The binder covered a surface of a bacterial DUF4878 domain-containing protein made up of a helical stretch, neighbouring strands and loops, and the C-terminal tail. All structures and binding outcomes described here were computed, and none was measured experimentally.

The target sequence was: MNLARRIRLVTACATLLVLGLSTTATAKPVTPEAGTVYETLYNGLKAVADGKFDVFVDKFCSKDKLCPTDQAIKSLKKYNLPAAQRQAPKCLKGANLEVTKVDGDPASDDNVKIFIQCDERGMPRPYQLVKEGGKWMFKNIY

The starting design, a 113-residue nanobody, was: QVQLQESGGGLVQPGGSLRLSCAASGTDFPPFRMGWYRQAPGKERELVASIYWYGYAEYAESVEGRFTISRDNVKNTLYLQMNSLKPEDTAMYYCRDDTDDSWGQGTQVTVSS

A model of the two together, with the target as the first chain:
């Protein structure tokens, strides 16, 4: 990565304003359009928020990465999804997702990380999605 | 990306104990699932224990009852308490962020007289 922003010399205090800041992404509303990774993300979070754990497992859970075995599914439903159910509504205020960053390119990659601002004062949550059989599926669920 | 650094390995006698640590950096949010893996010379890397962000843990049969995985989500640090160590526990131990597929460089554990 570039370290050049820390190397600017000079007597110029103006460059300090540019160099003193990290690149802080502001959340942008993203509409969960049909066929996009954002549709999966929104609807998967909604299913968990609504307590529809079987729907999440059937339609949104990666068969390879999050739901690979009956034991993994049983553990997810017993322990993880109830915890996530308390958290997911925070990400669903309004009709949109508040996206701060995307690692990867959903148009060309099959594995992306999407950072969602769920708590106004909290850190963005990094949801990972993978394309399986042409559909986006969750690799994690907070 | 997440960077992982293990520590706490060393030489220990059979029946002894060690505590491994793994510091995670390059992430602001607690990793979803983390694990300890080990690889003995000439063998495949195998899962030892894993733990989710909410504290649920799973263990390989060979270490259950002897090893305890834990994590501190404030420090983003993963731990492995290893008790009643046996020579067959000798291996390089690796920390992994299971979701991000990130690996540490490993720490050697040697159980020998």
């Amino acid at each position: 990565m570039n370290l050049a922003r820390r190397i600017r010399l000079v007597t110029a205090c103006a460059t300090l304003l540019v160099l003193g800041l990290s690149t802080t992404a502001t959340a942008k509303p993203v509409t969960p359009e049909a066929g996009t990774v954002y549709e999966t993300l929104y609807n998967g979070l909604k299913a968990v928020a609504d307590g529809k754990f079987d729907v999440f497992v059937d339609k949104f859970c990666s068969k390879d990465k999050l739901c690979p075995t009956d034991q993994a599914i049983k553990s997810l439903k017993k322990y993880n999804l109830p915890a996530a159910q308390r958290q997911a509504p925070k990400c669903l205020k309004g009709a949109n997702l508040e996206v701060t960053k995307v690692d990867g390119d959903p148009a060309s990659d099959d594995n992306v990380k999407i950072f969602i601002q769920c708590d106004e004062r909290g850190m963005p949550r990094p949801y990972q999605l993978v394309k399986e059989g042409g559909k986006w599926m969750f690799k994690n669920i907070y | 990306q997440v960077q992982l650094q293990e520590s706490g390995g060393g030489l220990v006698q059979p029946g002894g104990s060690l505590r491994l640590s793994c510091a995670a950096s390059g992430t602001d949010f607690p990793p979803f699932r983390m694990g300890w893996y080990r690889q003995a010379p000439g063998k495949e890397r195998e899962l030892v224990a894993s733990i989710y962000w909410y504290g649920y843990a799973e263990y390989a049969e060979s270490v259950e009852g002897r090893f305890t995985i834990s994590r501190d989500n404030v420090k983003n640090t993963l731990y492995l308490q290893m008790n009643s160590l046996k020579p067959e526990d000798t291996a390089m131990y690796y920390c992994r962020d299971d979701t991000d597929d990130s690996w540490g460089q490993g720490t050697q554990v040697t159980v020998s007289s």

Residues were numbered sequentially along each chain, not by an antibody scheme. Initially, binder F29 and F32 in CDR1 lay against target Y142 and its surroundings, binder Y54 and Y56 in CDR2 met the helix at target Y79, and CDR3 reached target K113, Q128 and K139. Each candidate carried mutations in the binder and was compared with the baseline, the best design up to that point.

Due to F29->Y/P31->W, the predicted interaction was severely undermined. Binder F29 had rested on target M123, R125, P126 and Y142, while binder P31 had only grazed Y142. The candidate could not be placed reliably, so neither enlarged side chain could be singled out as the cause.

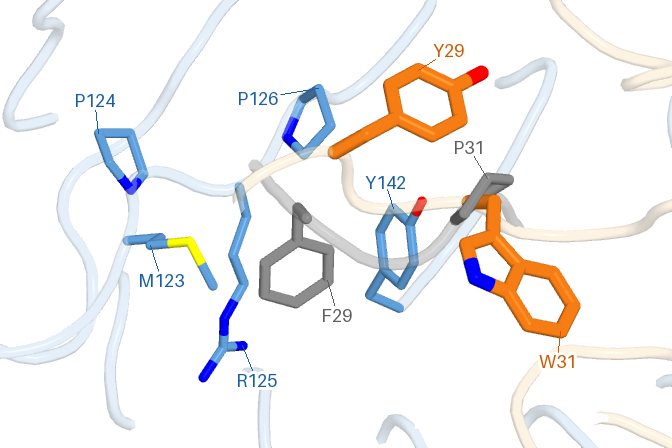
F29->Y/P31->W is overlaid on the baseline pose near target M123, R125, P126 and Y142, with old side chains gray, new ones orange and target residues blue. In every panel, a dashed line is a polar contact in that particular model; the discussion ignores those that don't recur across predictions.

On the next prediction, F29->P made binding much weaker, and no dependable pose emerged. Proline removed the ring that had met target P126 and Y142, and it may also have restricted the CDR1 backbone unfavourably.

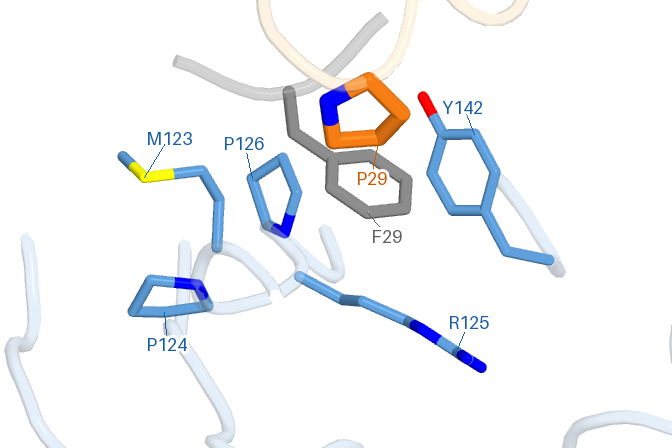
F29->P is shown beside target M123, R125, P126 and Y142.

Carrying F29->W/F32->T/Y54->H, the modelled complex appeared far less stable than the baseline. Binder F32 had contacted target L66, N80 and the tail, and binder Y54 had hydrogen-bonded to the backbone of target N80. With three aromatic contacts altered together and no trustworthy pose, the cause remained open.

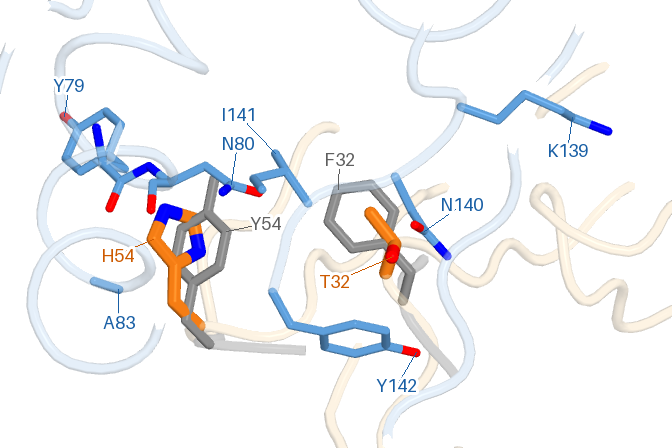
F32->T and Y54->H are overlaid on the baseline pose near target Y79, N80, N140 and Y142.

The net effect of Y52->W/Y54->R/Y56->R was to leave the predicted interaction about the same. Binder position 52 still only brushed target N80. Binder R54 gave up the tyrosine's contacts and lay on target A83, near the like charge of target R86. Meanwhile, binder R56 hydrogen-bonded to target S75, and binder D101 gained a salt bridge to target K65. Gains and losses may have cancelled, and the mutations were not kept.

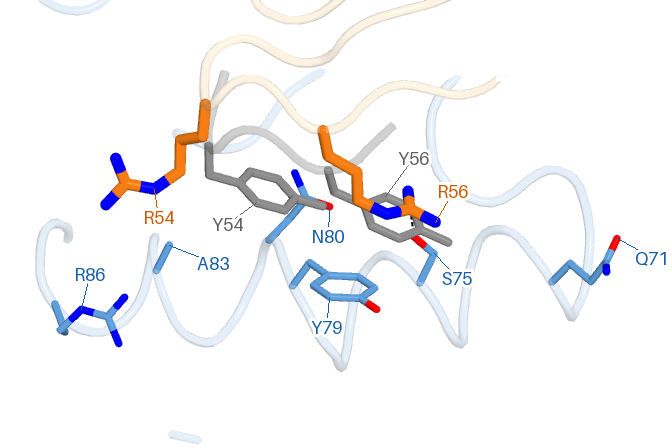
Y54->R and Y56->R are shown with target S75, Y79, N80, A83 and R86.

Relative to the baseline, P31->W/R33->Q made the computed interaction much weaker, with no reliable placement. Binder P31 and R33 had scarcely reached target Y142 and K65, respectively, so lost contacts did not explain the result. Both candidates containing P31->W had fared badly, which suggested, without isolating it, a role for this proline in shaping the loop.

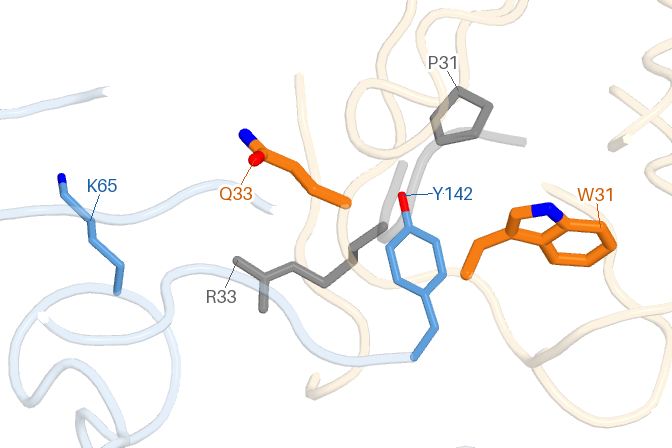
P31->W/R33->Q is shown with target K65 and Y142.

Due to Y54->W/D98->M, the predicted interaction was reinforced, and this candidate became the baseline. Where binder Y54 had touched target Y79 and N80, W54 also covered target S75 and L76 and hydrogen-bonded to S75. Binder Y56 gained contacts with target Q71 and A72, although binder F32 lost its backbone hydrogen bond to target Y142. Binder M98 only grazed target K65. The broad indole plausibly suited the helix face, but its contribution was not separated from that of the methionine.

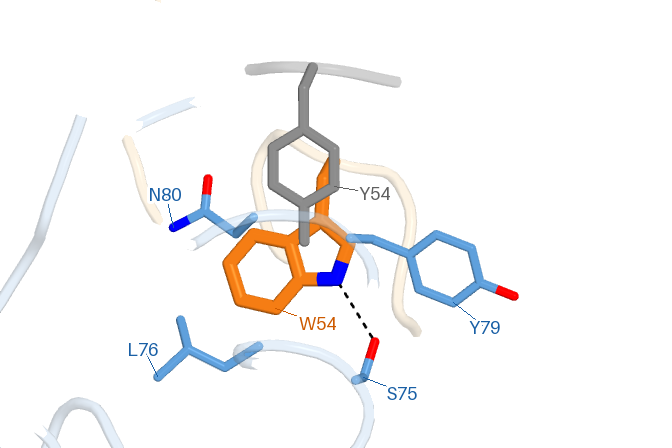
Y54->W is shown against target S75, L76, Y79 and N80.

As predicted, the effect of F32->T/Y52->F/W53->Y was stronger binding, and all three mutations were carried forward. Binder F52 settled on target P68 and A72, a nonpolar patch that the tyrosine had only skimmed. Binder Y53 kept the tryptophan's hydrogen bond to target N80 and added one to the backbone of target I141. These gains apparently outweighed the packing that the smaller binder T32 surrendered on target L66 and the tail.

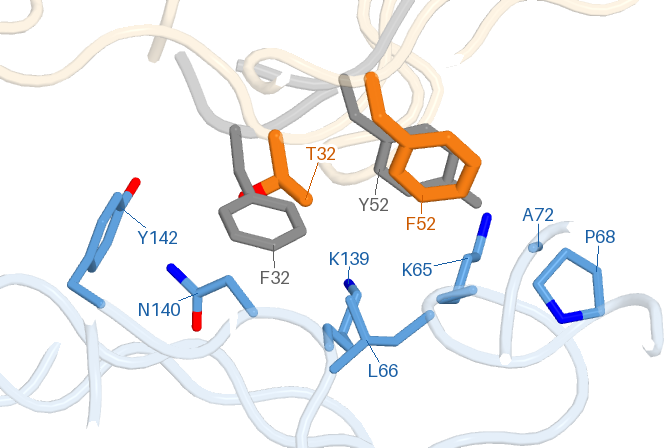
F32->T and Y52->F are shown with target L66, P68, A72, N140 and Y142.

Carrying F29->T/F52->N/Y56->F, the modelled complex appeared much less stable than the baseline and had no well-defined pose. Asparagine was probably a poor match for target P68 and A72. However, the ring at binder position 29 was also lost, as was the hydroxyl of binder Y56, a residue that had lain along target Q71, A72 and S75.

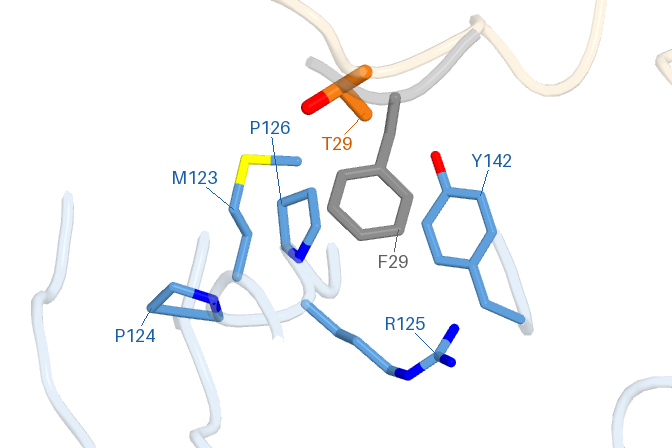
F29->T is overlaid on the baseline pose near target R125, P126 and Y142.

The main finding for F29->L/T32->A/W54->E was that it greatly weakened the predicted interaction. Binder W54 had spanned target L66, S75, L76 and N80, a largely uncharged surface where burying a carboxylate would be costly. This remained an inference, since the pose was uncertain and two other side chains had shrunk.

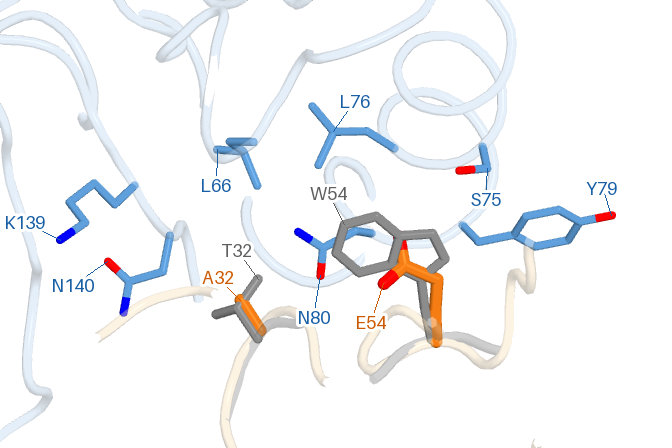
W54->E and T32->A are overlaid on the baseline pose near target L66, S75, L76, N80 and K139.

Relative to the baseline, D28->Y/F29->N/T32->L made the computed interaction far weaker. Of the replaced binder residues, only F29 had made substantial contact, with target R125, P126 and Y142. No credible new arrangement was available to show which mutation mattered.

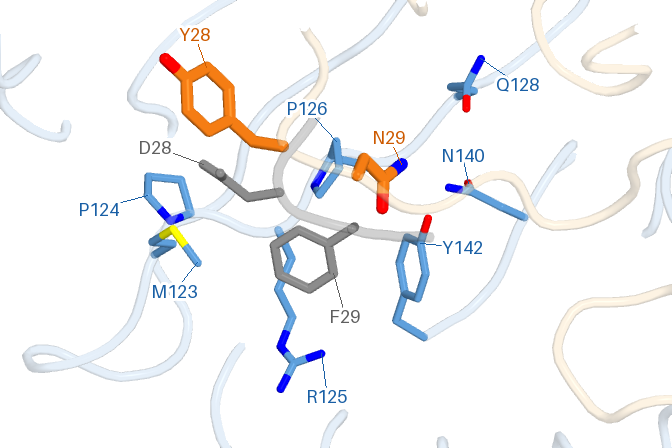
D28->Y and F29->N are overlaid on the baseline pose near target R125, P126, Q128 and Y142.

Due to P30->I/Y53->F, the predicted interaction was undermined. Binder I30 preserved the backbone hydrogen bond to target Y142. Binder F53 lay against target N80 and Y142 but, lacking a hydroxyl, lost the hydrogen bonds to target N80 and I141. That loss was a likely cause, although binder F29 also shifted from target Y142 towards K113 and Q128.

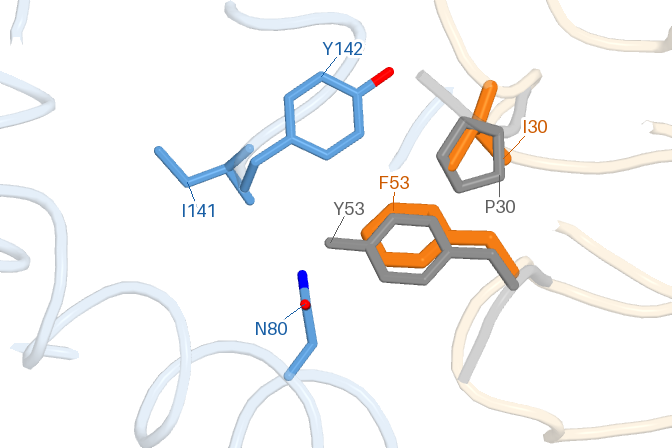
P30->I/Y53->F is shown with target N80, I141 and Y142.

In the following prediction, F52->W made binding much weaker and left the pose unresolved. The indole may have been too large for the place that binder F52 occupied against target P68 and A72. Tryptophan had been tolerated here earlier, among different CDR2 neighbours and with little target contact, so any size limit seemed to depend on context.

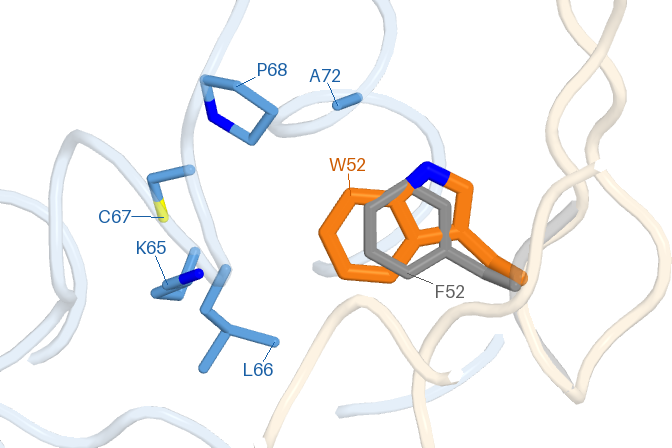
F52->W is overlaid on the baseline pose near target L66, P68 and A72.

Carrying F52->L/Y56->P/D100->Y, the modelled complex appeared far less stable than the baseline. Two binder rings facing the helical region were removed, along with binder D100, which had hydrogen-bonded to target Q128. Proline may also have distorted CDR2, but no reliable structure distinguished these effects.

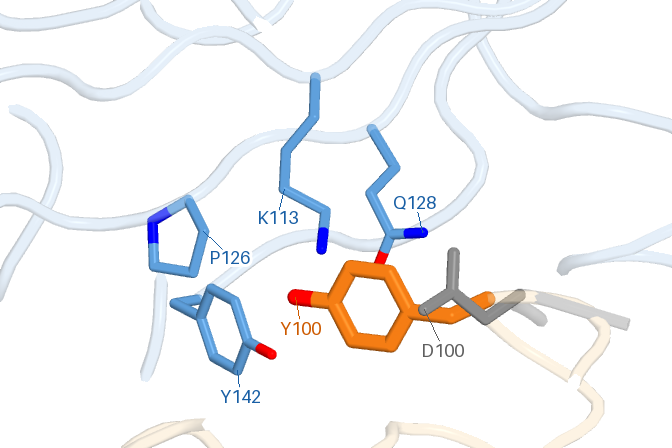
D100->Y is overlaid on the baseline pose near target K113, P126, Q128 and Y142.

The main finding for F29->Q was that it strengthened the predicted interaction, and it entered the baseline. Binder Q29 stayed against target P126, gave up target R125 and Y142, and formed a hydrogen bond to target Q128. A ring was therefore dispensable here, and glutamine seemed to combine enough length for packing with an amide that reached a polar partner.

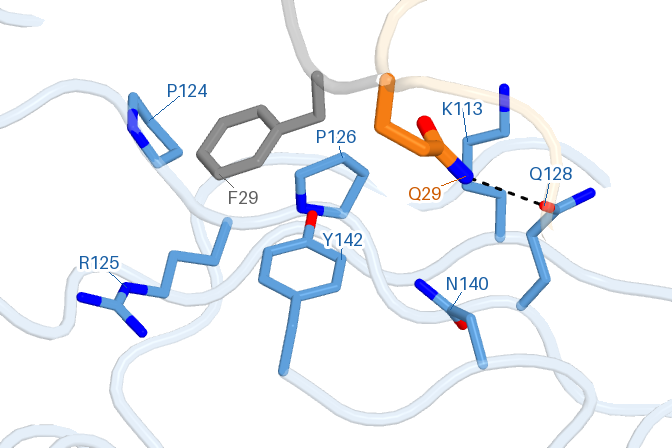
F29->Q is shown with target R125, P126, Q128 and Y142.

Relative to the baseline, W54->R made the computed interaction much weaker, with no dependable pose. A flexible, charged side chain presumably could not reproduce the indole's fit over target L66, S75, L76 and N80. Arginine had been tolerated here earlier, but as a replacement for tyrosine in a different CDR2.

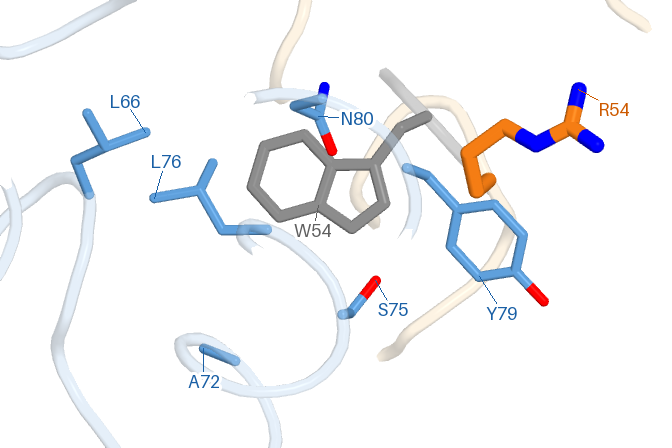
W54->R is shown with target L66, S75, L76 and N80.

The best design overall carried F29->Q/F32->T/Y52->F/W53->Y/Y54->W/D98->M. It had a confidently modelled interface and was predicted to bind far better than the starting design.

Its sequence was: QVQLQESGGGLVQPGGSLRLSCAASGTDQPPTRMGWYRQAPGKERELVASIFYWGYAEYAESVEGRFTISRDNVKNTLYLQMNSLKPEDTAMYYCRDMTDDSWGQGTQVTVSS

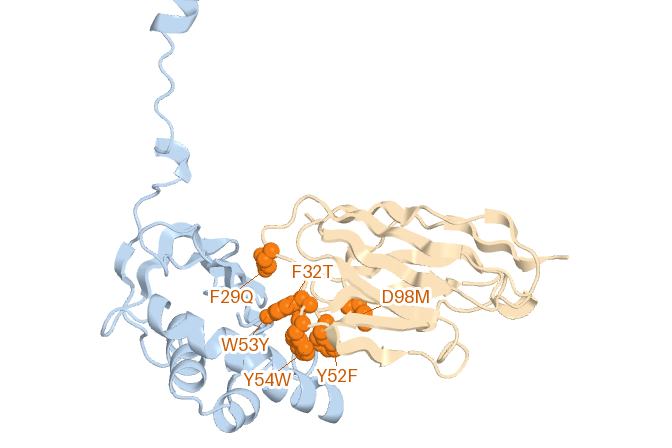
The whole final complex is shown with the target pale blue, the binder pale orange and the side chains that differ from the start as orange spheres.

Taken together, the predictions favoured an aromatic CDR2 against the target helix. This meant tryptophan at binder position 54 over target L66, S75, L76 and N80, phenylalanine at 52 on target P68 and A72, tyrosine at 53 to hydrogen-bond with target N80 and I141, and tyrosine at 56 along target Q71, A72 and S75.

Around this core, they favoured polar partners. Binder Q29 hydrogen-bonded to target Q128, binder T32 and T99 to target K139, and the backbone of binder M98 to target K65. Binder D28, D100 and D101 formed salt bridges with target K113, K139 and K65, respectively. The clearest changes to avoid were proline at binder position 29 and, once the aromatic core was in place, tryptophan at 52 or arginine at 54. Replacing binder P31 with tryptophan and removing the hydroxyl of binder Y53 were also disfavoured, although each was tested only alongside another mutation.